The target is the IS204/IS1001/IS1096/IS1165 transposase zinc-finger domain-containing protein, from bacteria: MTNSQEIFSIALGLEEPWQISSVSFDKDKSQLDIHLNFTKGYKFEAEDGNHYTAHDTVERSWQHLNFFQHHCYLHAKVPRVKQSDGKIRTQSVPWARPNSGFTLLFEAFSMLCESRVKILIQ

The starting binder is a nanobody, with residues numbered sequentially along the chain: EVQLVESGGGLVQAGESLRLSCAASGSNINILLGGWYRQPPGKQREGVAAILPSGLALYAESVKGRFAISKANAKNTVYLQMNSLRPEDTAVYYCKVRTSSGTYWGQGTQVTVSS

A model of the two together, with the target as the first chain:
Amino acid sequence: MTNSQEIFSIALGLEEPWQISSVSFDKDKSQLDIHLNFTKGYKFEAEDGNHYTAHDTVERSWQHLNFFQHHCYLHAKVPRVKQSDGKIRTQSVPWARPNSGFTLLFEAFSMLCESRVKILIQ
Amino acid sequence: EVQLVESGGGLVQAGESLRLSCAASGSNINILLGGWYRQPPGKQREGVAAILPSGLALYAESVKGRFAISKANAKNTVYLQMNSLRPEDTAVYYCKVRTSSGTYWGQGTQVTVSS
């Protein structure tokens, strides 16, 4: 893990099984992209209380708070597990709600700004 | 599925304190974001405070240092401790929570601060 990866890992509060695989800055786009992965072979706790390794993954991205002038995005291959009933479920990530395109921290800041900024109604 | 009940509002004098509670009821509640908003008379609703699952709290500048948001996960309840109240804090206060199943609002509780 490079020094930059360690700094961002601490800032994001990452714990097992999650770690940063790469960090890239694009000066022309003023964009910061942080890629995350999980430890191979990690057993995720499913709804049935049992632990399973990943069956497959689905790619997800989330907008995080800006890092100075850079728009920040998180990217991860999110594990799906196959339970004993044959149901395949996408596992939650610690930084975001299910089906959200934004991190929890981004959403919290947005809640504080709703009265002063037109927020898209969902 | 999830219902929010606010309590703790009322009429107080400037300088006094109130504690608002927002209790969530329903099945499989996991509060991922808790927050309080307020709508002063004749004004637009504004955000007051938010709390993340880690316990990290964020505040509007106008209440920083006077208000404290907290939560009790075992009770599925979000709190707002309001100290050193001022007449400009007079508003209807609304609880808003986000869970894995959606976003929910309370019906509001009136806080009136007289000078």

All effects on binding described here are estimated from modelled structures, and none has been tested in the laboratory.

The first candidate carries leucine in place of Gly35, in CDR1 of the nanobody. Glycine has no side chain, and Gly35 makes only marginal contact with the target's Met111. Bottom line on leucine in place of Gly35: improved predicted binding. Leu35 packs against target residues Met111 and Leu112, probably because it supplies hydrophobic surface that glycine lacks. The modelled pose also shifts: binder residues Leu33 and Tyr37 lose their packing on Met111 and Leu52 loses Ala108, while Glu46 gains Val117, Ala50 gains Leu112 and Leu56 gains Leu105. Leu35 is carried forward in the template.

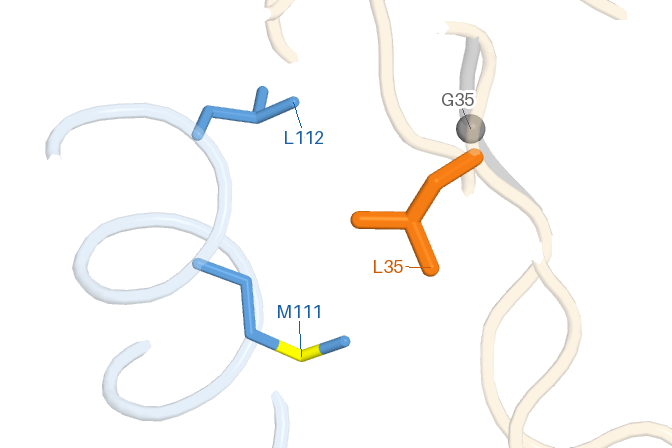
Close-up of leucine in place of Gly35, with the old residue in gray, the new side chain in orange and target residues Met111 and Leu112 in blue. Throughout, dashed lines are the polar contacts of just the one model drawn; the text goes by what most predictions agree on, which may be fewer bonds.

The next candidate has arginine in place of Leu58, in CDR2. In the template, Leu58 sits among target residues Leu105, Ala108, Phe109, Ile119 and Ile121, a hydrophobic patch formed by a helix and a strand. With arginine in place of Leu58 applied, binding to the target is presumably much reduced. The model no longer settles on a reliable pose, so no new contacts can be read. A likely reason is that a charged side chain is poorly suited to such greasy surroundings. The template keeps Leu58.

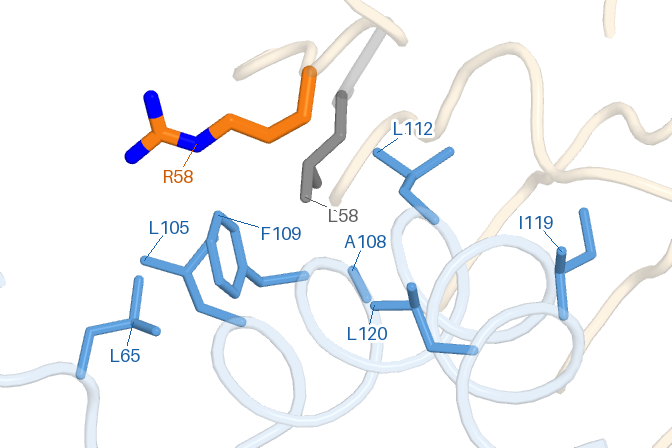
Close-up of arginine in place of Leu58, with target residues Leu65, Leu105, Ala108, Phe109, Leu112, Ile119 and Leu120.

Four substitutions come together in the following candidate: arginine in place of Leu52, isoleucine in place of Leu56, phenylalanine in place of Tyr59 and tyrosine in place of Lys96. The first three lie in CDR2, the last in CDR3. Leu52 packs on the target's Leu104 and Leu105, and Leu56 on its Leu105 and Ile121. Tyr59 shares a backbone-to-backbone hydrogen bond with the target's Leu120 and packs on Gln122, while Lys96 packs on Met111. Introducing this set into the binder is predicted to decrease its affinity for the target by a large margin. The interface cannot be modelled with confidence. Placing a charge at position 52, beside two target leucines, may contribute, but the four effects cannot be separated. None is kept.

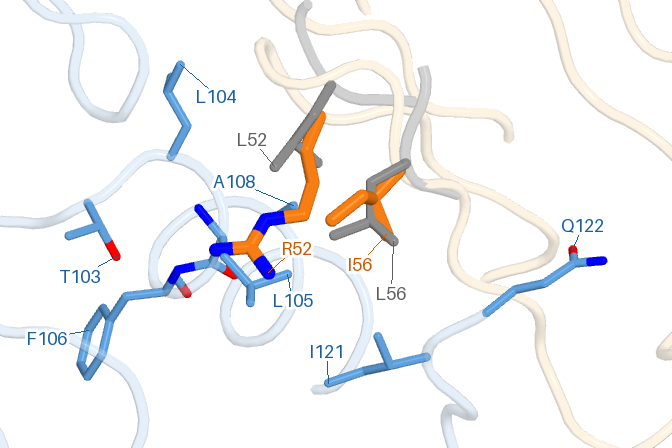
Close-up of arginine in place of Leu52 and isoleucine in place of Leu56, laid onto the earlier design's pose, with target residues Thr103, Leu104, Leu105, Phe106, Ala108, Ile121 and Gln122.

Position 58 is then changed to a different residue, with tyrosine in place of Leu58. The leucine being replaced still packs on target residues Leu105, Ala108, Phe109, Ile119 and Ile121. In the modelled complex with the target, the tyrosine variant is expected to bind far less favorably than the template. Once more there is no dependable pose from which to read contacts. Tyrosine is aromatic, but it is also larger than leucine and carries a polar hydroxyl, and either property could be a poor match for this patch. Leu58 stays.

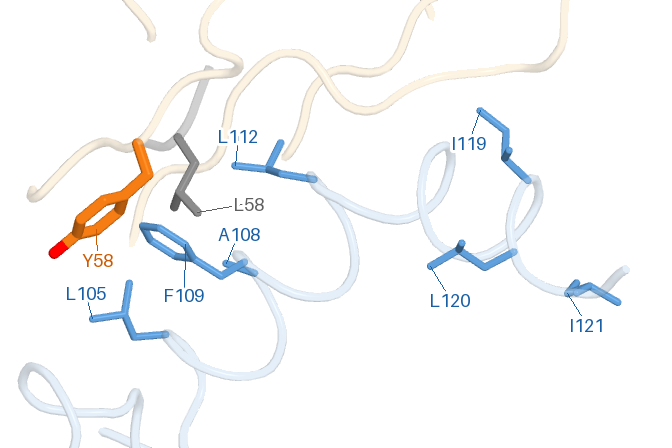
Close-up of tyrosine in place of Leu58, with target residues Leu105, Ala108, Phe109, Leu112, Ile119, Leu120 and Ile121.

Another candidate puts phenylalanine in place of Leu32, in CDR1. Leu32 packs on the target's Arg97, which lies in a loop. Bottom line on phenylalanine in place of Leu32: better binding, according to the prediction. Phe32 keeps the contact with Arg97 and adds packing on the neighboring Pro98 of the target. The broader aromatic side chain probably covers more of this loop than leucine does. Phe32 joins Leu35 in the template.

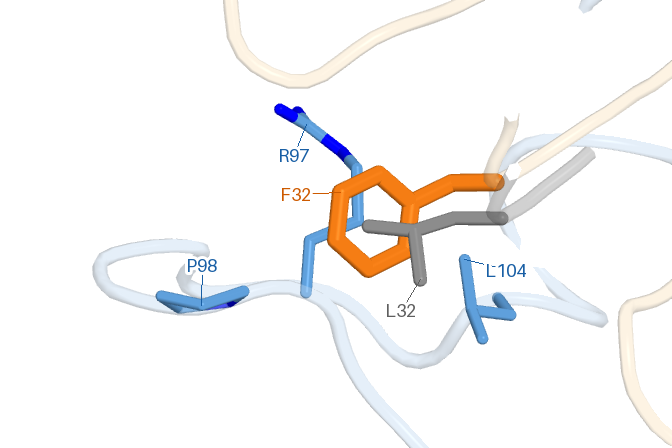
Close-up of phenylalanine in place of Leu32, with target residues Arg97, Pro98 and Leu104.

The same CDR1 position is examined with glutamine in place of Phe32, the residue that packs on the target's Arg97 and Pro98. With glutamine in place of Phe32 applied, binding to the target is presumably reduced. Gln32 still lies against Arg97 but no longer reaches Pro98, and the binder's Leu33 loses its packing on the target's Glu107. Exchanging an aromatic side chain for a polar one likely costs hydrophobic contact at the loop. The template retains Phe32.

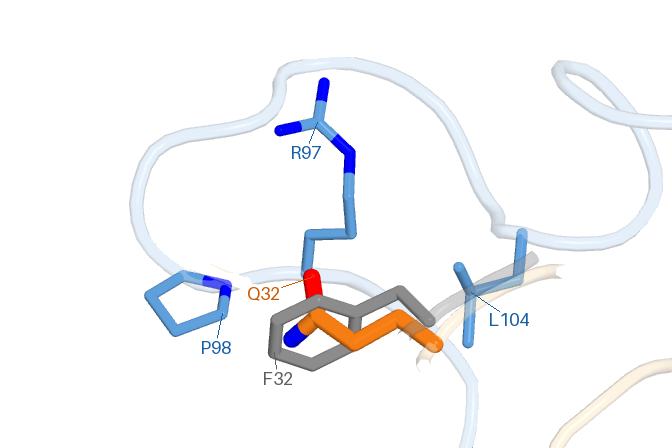
Close-up of glutamine in place of Phe32, with target residues Arg97, Pro98 and Leu104.

A further candidate combines valine in place of Leu33 in CDR1, phenylalanine in place of Ala50 and phenylalanine in place of Tyr59 in CDR2, and proline in place of Arg98 in CDR3. Leu33 packs on target residues Leu104, Glu107 and Ala108, and Ala50 on Leu112. Tyr59 pairs through its backbone with Leu120 and packs on Gln122. Arg98 forms a salt bridge with the target's Glu107 and packs on Met111 and Arg97, although its charge matches that of Arg97. Introducing these four substitutions into the binder is predicted to decrease its affinity for the target sharply. No trustworthy pose emerges. Loss of the salt bridge is one possible factor among several, and the combination leaves the cause open. The template is unchanged.

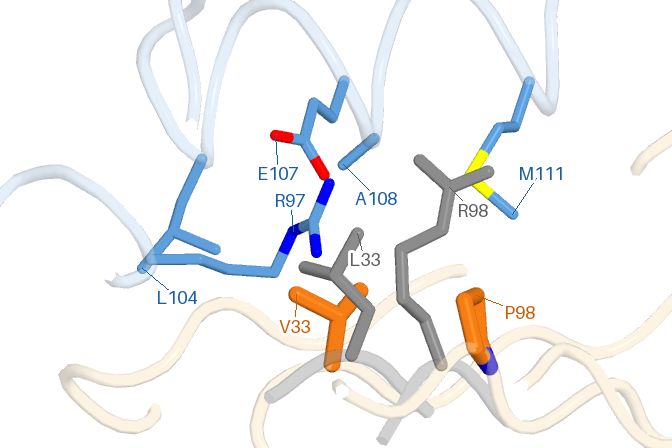
Close-up of valine in place of Leu33 and proline in place of Arg98, laid onto the earlier design's pose, with target residues Arg97, Leu104, Glu107, Ala108 and Met111.

The next set holds glutamine in place of Leu52, serine in place of Ala57 and lysine in place of Leu58, all in CDR2, plus valine in place of Thr103 in CDR3. Leu52 packs on the target's Leu104 and Leu105; Ala57 shares a backbone-to-backbone hydrogen bond with Gln122; Leu58 fills the patch around Leu105, Ala108, Phe109, Ile119 and Ile121; Thr103 only grazes Met111. In the modelled complex with the target, this variant is expected to bind far less favorably than the template. Its contacts cannot be assigned with any confidence. Two hydrophobic residues give way to polar or charged ones, which plausibly weakens the CDR2 contact, though no single substitution can be blamed. All four are dropped.

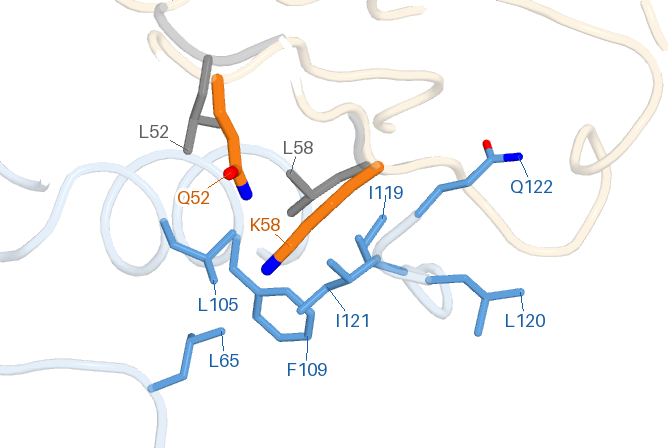
Close-up of lysine in place of Leu58 and glutamine in place of Leu52, laid onto the earlier design's pose, with target residues Leu65, Leu105, Phe109, Ile119, Leu120, Ile121 and Gln122.

One candidate tests asparagine in place of Thr103 alone. This CDR3 threonine has just a slight contact with the target's Met111. Bottom line on asparagine in place of Thr103: predicted binding essentially unaffected. Asn103 touches Met111 as lightly as threonine does, so little at the interface has changed. The template continues with Thr103.

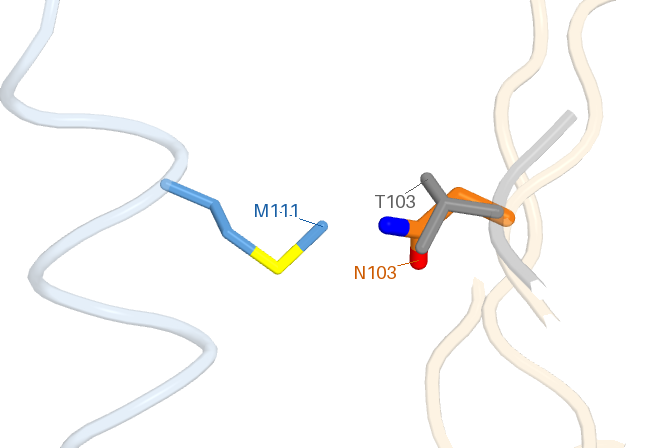
Close-up of asparagine in place of Thr103, with target residue Met111.

Asparagine in place of Thr103 returns alongside three other substitutions: isoleucine in place of Ala57, leucine in place of Tyr59 and glycine in place of Arg98. Ala57 and Tyr59 hold backbone-to-backbone hydrogen bonds with the target's Gln122 and Leu120, and Tyr59 also packs on Gln122. Arg98 has its salt bridge with Glu107, packs on Met111 and Arg97, and lies close to the like charge of Arg97. With these four substitutions applied, binding to the target is presumably enhanced. Both backbone pairings survive, though Leu59 gives up the packing on Gln122. Gly98 has only a faint contact with Arg97, while Asn103 now hydrogen-bonds to that residue. Elsewhere, the binder's Leu33 trades Ala108 for Met111, Tyr37 and Leu58 gain Leu112, and Lys96 loses Met111. Relief of the repulsion between two arginines may help, but the gain belongs to the set as a whole. All four enter the template.

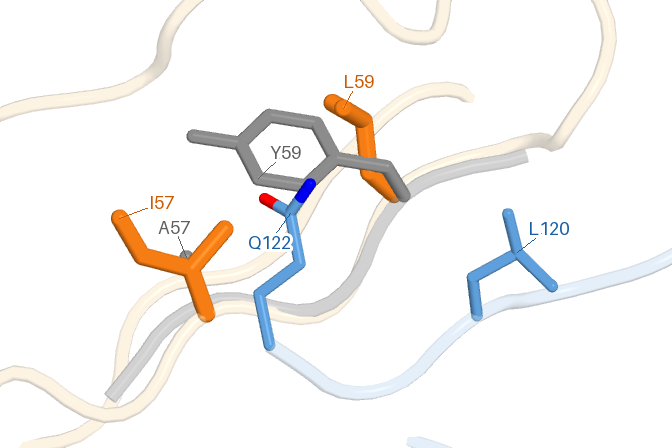
Close-up of leucine in place of Tyr59 and isoleucine in place of Ala57, with target residues Leu120 and Gln122.

The following candidate has arginine in place of Phe32, glycine in place of Leu35, alanine in place of Ile57 and serine in place of Gly98. Phe32 packs on target residues Arg97, Pro98 and Leu104, and Leu35 on Met111 and Leu112. Ile57 pairs through its backbone with Gln122, and Gly98 barely meets Arg97. Introducing this set into the binder is predicted to decrease its affinity for the target greatly. The side chain of Arg32 hydrogen-bonds to the backbone of the target's Val93 and Ala96 and still packs on Arg97, but Pro98 and Leu104 are lost. Gly35 retains a trace of contact with Met111, Ala57 has no lasting contact, and Ser98 resembles Gly98. The pose shifts: Ala50 gains Ala108, Leu33 loses Leu104, and Tyr37 loses both its hydrogen bond to the backbone of Met111 and its packing on Leu112. The likeliest common thread is lost hydrophobic contact, without a verdict on any one substitution. The template stands.

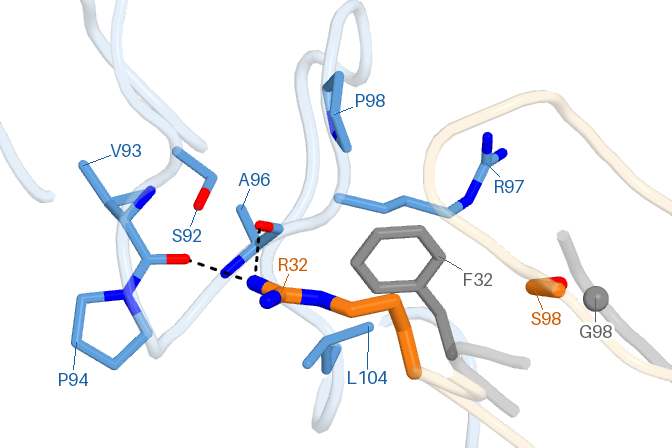
Close-up of arginine in place of Phe32 and serine in place of Gly98, with target residues Ser92, Val93, Pro94, Ala96, Arg97, Pro98 and Leu104.

Tyrosine in place of Gly98 is the sole substitution in the next candidate. In the template, this CDR3 glycine makes only slight contact with the target's Arg97. In the modelled complex with the target, the tyrosine variant is expected to bind far less favorably than the template. Tyr98 itself gains packing on Arg97 and Met111, and nearby Leu33 and Ile57 gain Ala108 and Gln122. Against that, Leu33 loses Met111, the backbone of Thr99 loses its hydrogen bond to Arg97, and Ser100 loses Pro98. The bulk of tyrosine may disturb the neighboring loop contacts. Gly98 is retained.

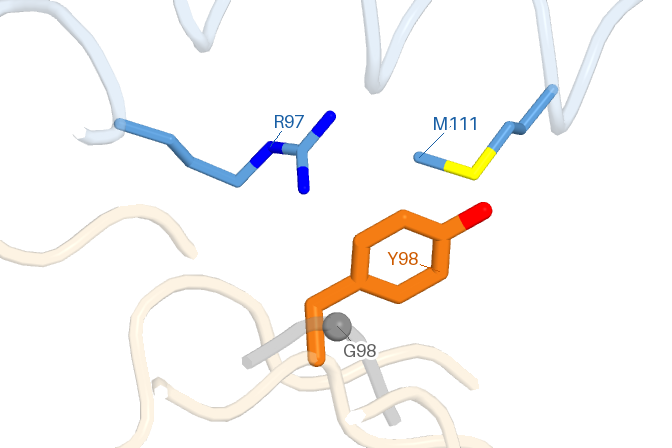
Close-up of tyrosine in place of Gly98, with target residues Arg97 and Met111.

Asparagine in place of Ser54 comes next. Ser54 lies in CDR2 but has no consistent contact with the target. Bottom line on asparagine in place of Ser54: binding is predicted to be about the same. Asn54 makes no lasting contact either, which fits a position that contributes little directly. The template keeps serine.

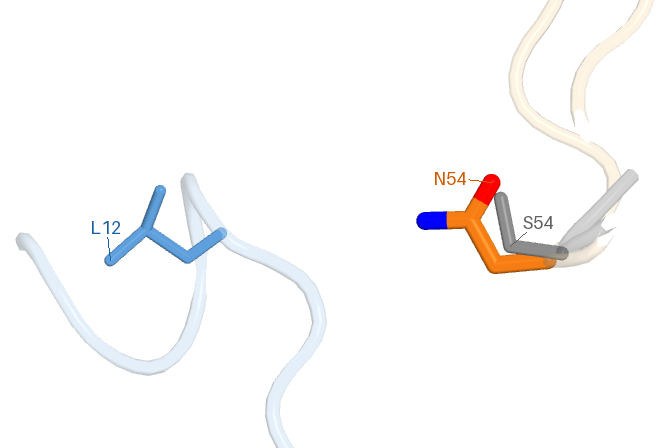
Close-up of asparagine in place of Ser54, with target residue Leu12.

Serine in place of Asn103 alters the CDR3 residue that hydrogen-bonds to the target's Arg97. With serine in place of Asn103 applied, binding to the target is presumably much reduced. Ser103 only brushes Arg97 and Met111, and the hydrogen bond is gone. Tyr37 also loses Leu112, and Leu56 loses Leu105 and Ile121. Serine's shorter side chain probably cannot replace the asparagine contact. Asn103 remains in the template.

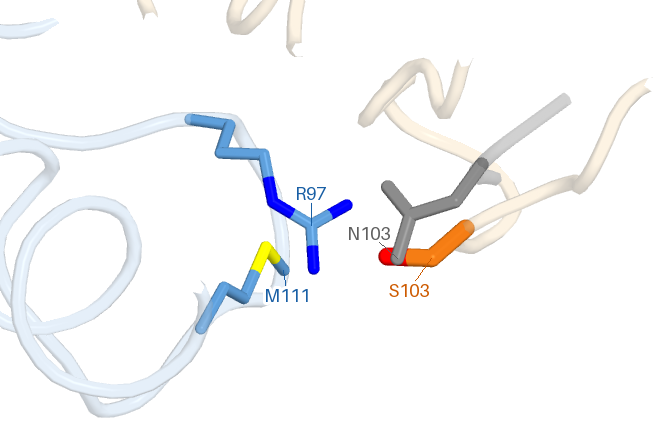
Close-up of serine in place of Asn103, with target residues Arg97 and Met111.

Another four-part candidate carries phenylalanine in place of Leu33 in CDR1, methionine in place of Leu52 and tyrosine in place of Leu56 in CDR2, and glutamate in place of Thr99 in CDR3. Leu33 packs on the target's Leu104 and Met111, Leu52 on Leu104 and Leu105, and Leu56 on Leu105 and Ile121; the backbone of Thr99 hydrogen-bonds to Arg97. Introducing these substitutions into the binder is predicted to decrease its affinity for the target. Yet Phe33 adds Arg97 and Glu107 to its contacts, and Met52 adds Ala108. Tyr56 loses Leu105 but keeps Ile121, and its side chain hydrogen-bonds to the backbone of the target's Ala11. Glu99 preserves the backbone hydrogen bond, Ile57 gains Gln122 and Lys96 gains Met111, while Ser100 loses Pro98. These contacts do not explain the poorer result. None of the four is adopted.

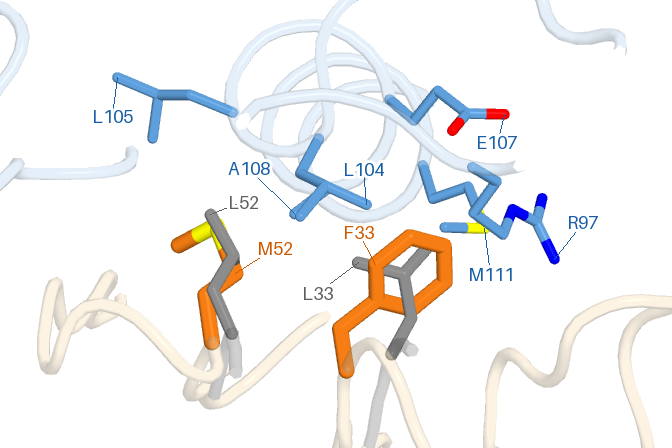
Close-up of phenylalanine in place of Leu33 and methionine in place of Leu52, with target residues Arg97, Leu104, Leu105, Glu107, Ala108 and Met111.

Leucine in place of Ile57 is tried by itself. Ile57, in CDR2, shares a backbone-to-backbone hydrogen bond with the target's Gln122. In the modelled complex with the target, the leucine variant is expected to bind about as favorably as the template. Leu57 makes the same backbone pairing, and the two side chains are alike in size and hydrophobicity. The template goes on with Ile57.

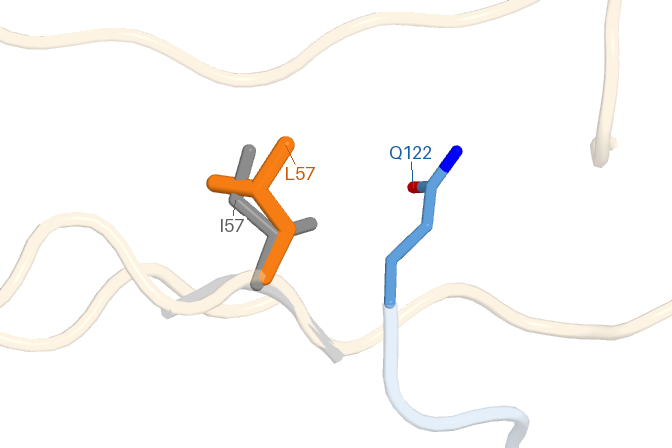
Close-up of leucine in place of Ile57, with target residue Gln122.

The next candidate joins alanine in place of Leu33, aspartate in place of Ala50, aspartate in place of Leu59 and histidine in place of Thr99. Leu33 packs on the target's Leu104 and Met111, Ala50 on Leu112. Leu59 pairs through its backbone with Leu120, and the backbone of Thr99 hydrogen-bonds to Arg97. Bottom line on this set: much poorer predicted binding. The model gives no pose firm enough to interpret. Two new negative charges in a largely hydrophobic interface are a plausible burden, but the substitutions cannot be judged singly. The template is unaltered.

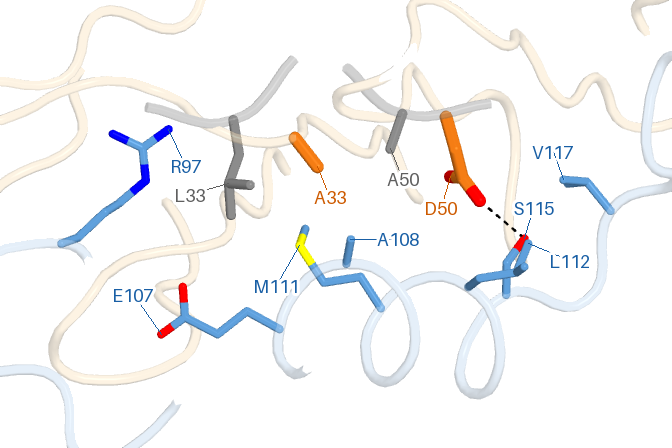
Close-up of alanine in place of Leu33 and aspartate in place of Ala50, with target residues Arg97, Glu107, Ala108, Met111, Leu112, Ser115 and Val117.

Threonine in place of Asn103 restores the starting residue at this CDR3 position within the current template, where Asn103 hydrogen-bonds to the target's Arg97. With threonine in place of Asn103 applied, binding to the target is presumably much reduced. Thr103 has only weak contact with Arg97 and Met111, and Tyr37 loses Leu112. Like serine, threonine is shorter than asparagine and probably cannot supply the same hydrogen bond. Asn103 stays.

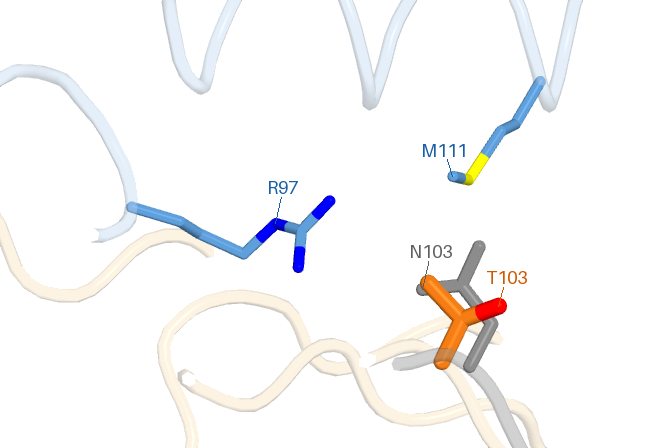
Close-up of threonine in place of Asn103, with target residues Arg97 and Met111.

A candidate with isoleucine in place of Leu35, asparagine in place of Leu56, proline in place of Ile57 and aspartate in place of Gly102 follows. Leu35 packs on the target's Met111 and Leu112, and Leu56 on Leu105 and Ile121. Ile57 has its backbone pairing with Gln122, while Gly102 lies at the edge of Arg97. Introducing this set into the binder is predicted to decrease its affinity for the target. Ile35 keeps Met111 but loses Leu112; Asn56 and Pro57 have no stable contacts; Asp102 adds nothing clear at Arg97. In the shifted pose, Lys96 gains Met111, but Tyr37 loses Leu112, Glu46 loses Val117 and the backbone of Gly47 loses its hydrogen bond to Ser115. Proline lacks the backbone hydrogen that other residues can offer, which may contribute, though the set cannot be untangled. No substitution is carried forward.

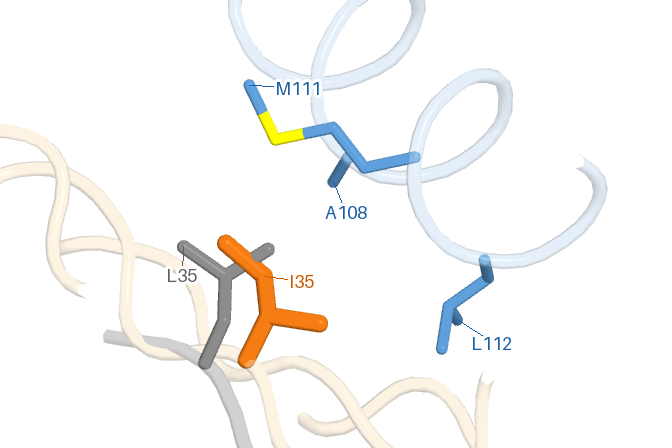
Close-up of isoleucine in place of Leu35, with target residues Ala108, Met111 and Leu112.

The best design overall is therefore the template with Phe32, Leu35, Ile57, Leu59, Gly98 and Asn103, which is predicted to bind far better than the starting nanobody: EVQLVESGGGLVQAGESLRLSCAASGSNINIFLGLWYRQPPGKQREGVAAILPSGLILLAESVKGRFAISKANAKNTVYLQMNSLRPEDTAVYYCKVGTSSGNYWGQGTQVTVSS

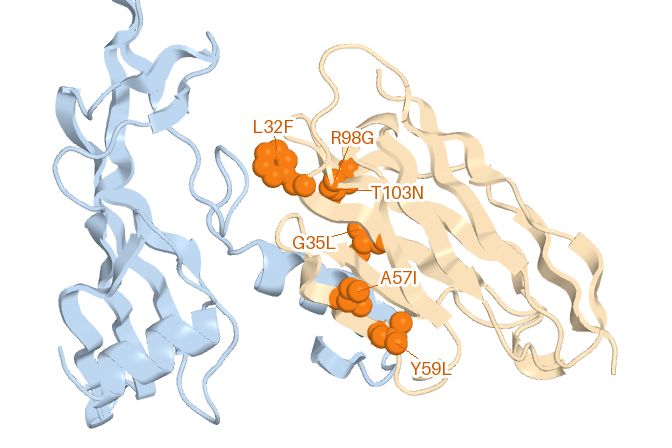
The whole final complex, with the target in pale blue, the binder in pale orange and the side chains that differ from the start shown as orange spheres.

Taken together, the predictions favor a binder that lays hydrophobic side chains against the target's helix and adjoining strand. Leucine at position 58 has the clearest support: arginine and tyrosine each fail there alone, and lysine fails within a set. Leucine at position 35 improves on glycine and reaches Met111 and Leu112. Leu33, Leu52 and Leu56 also contact this surface, but their replacements are tried only in groups, so their individual needs remain uncertain.

At the target's Arg97 and Pro98, the predictions favor an aromatic phenylalanine at position 32 over leucine or glutamine. In CDR3, they favor glycine over tyrosine at position 98, and asparagine at position 103 to hydrogen-bond with Arg97. That asparagine depends on context: it is neutral while Arg98 is present, yet serine or threonine is costly in the later template. Along the strand, position 57 accepts isoleucine or leucine while its backbone pairs with Gln122, and position 59 keeps its pairing with Leu120 as either tyrosine or leucine. Position 54 tolerates serine or asparagine. What the predictions advise against most clearly is charge or added polarity at position 58, bulky tyrosine at position 98, and loss of the Asn103 contact once it has formed.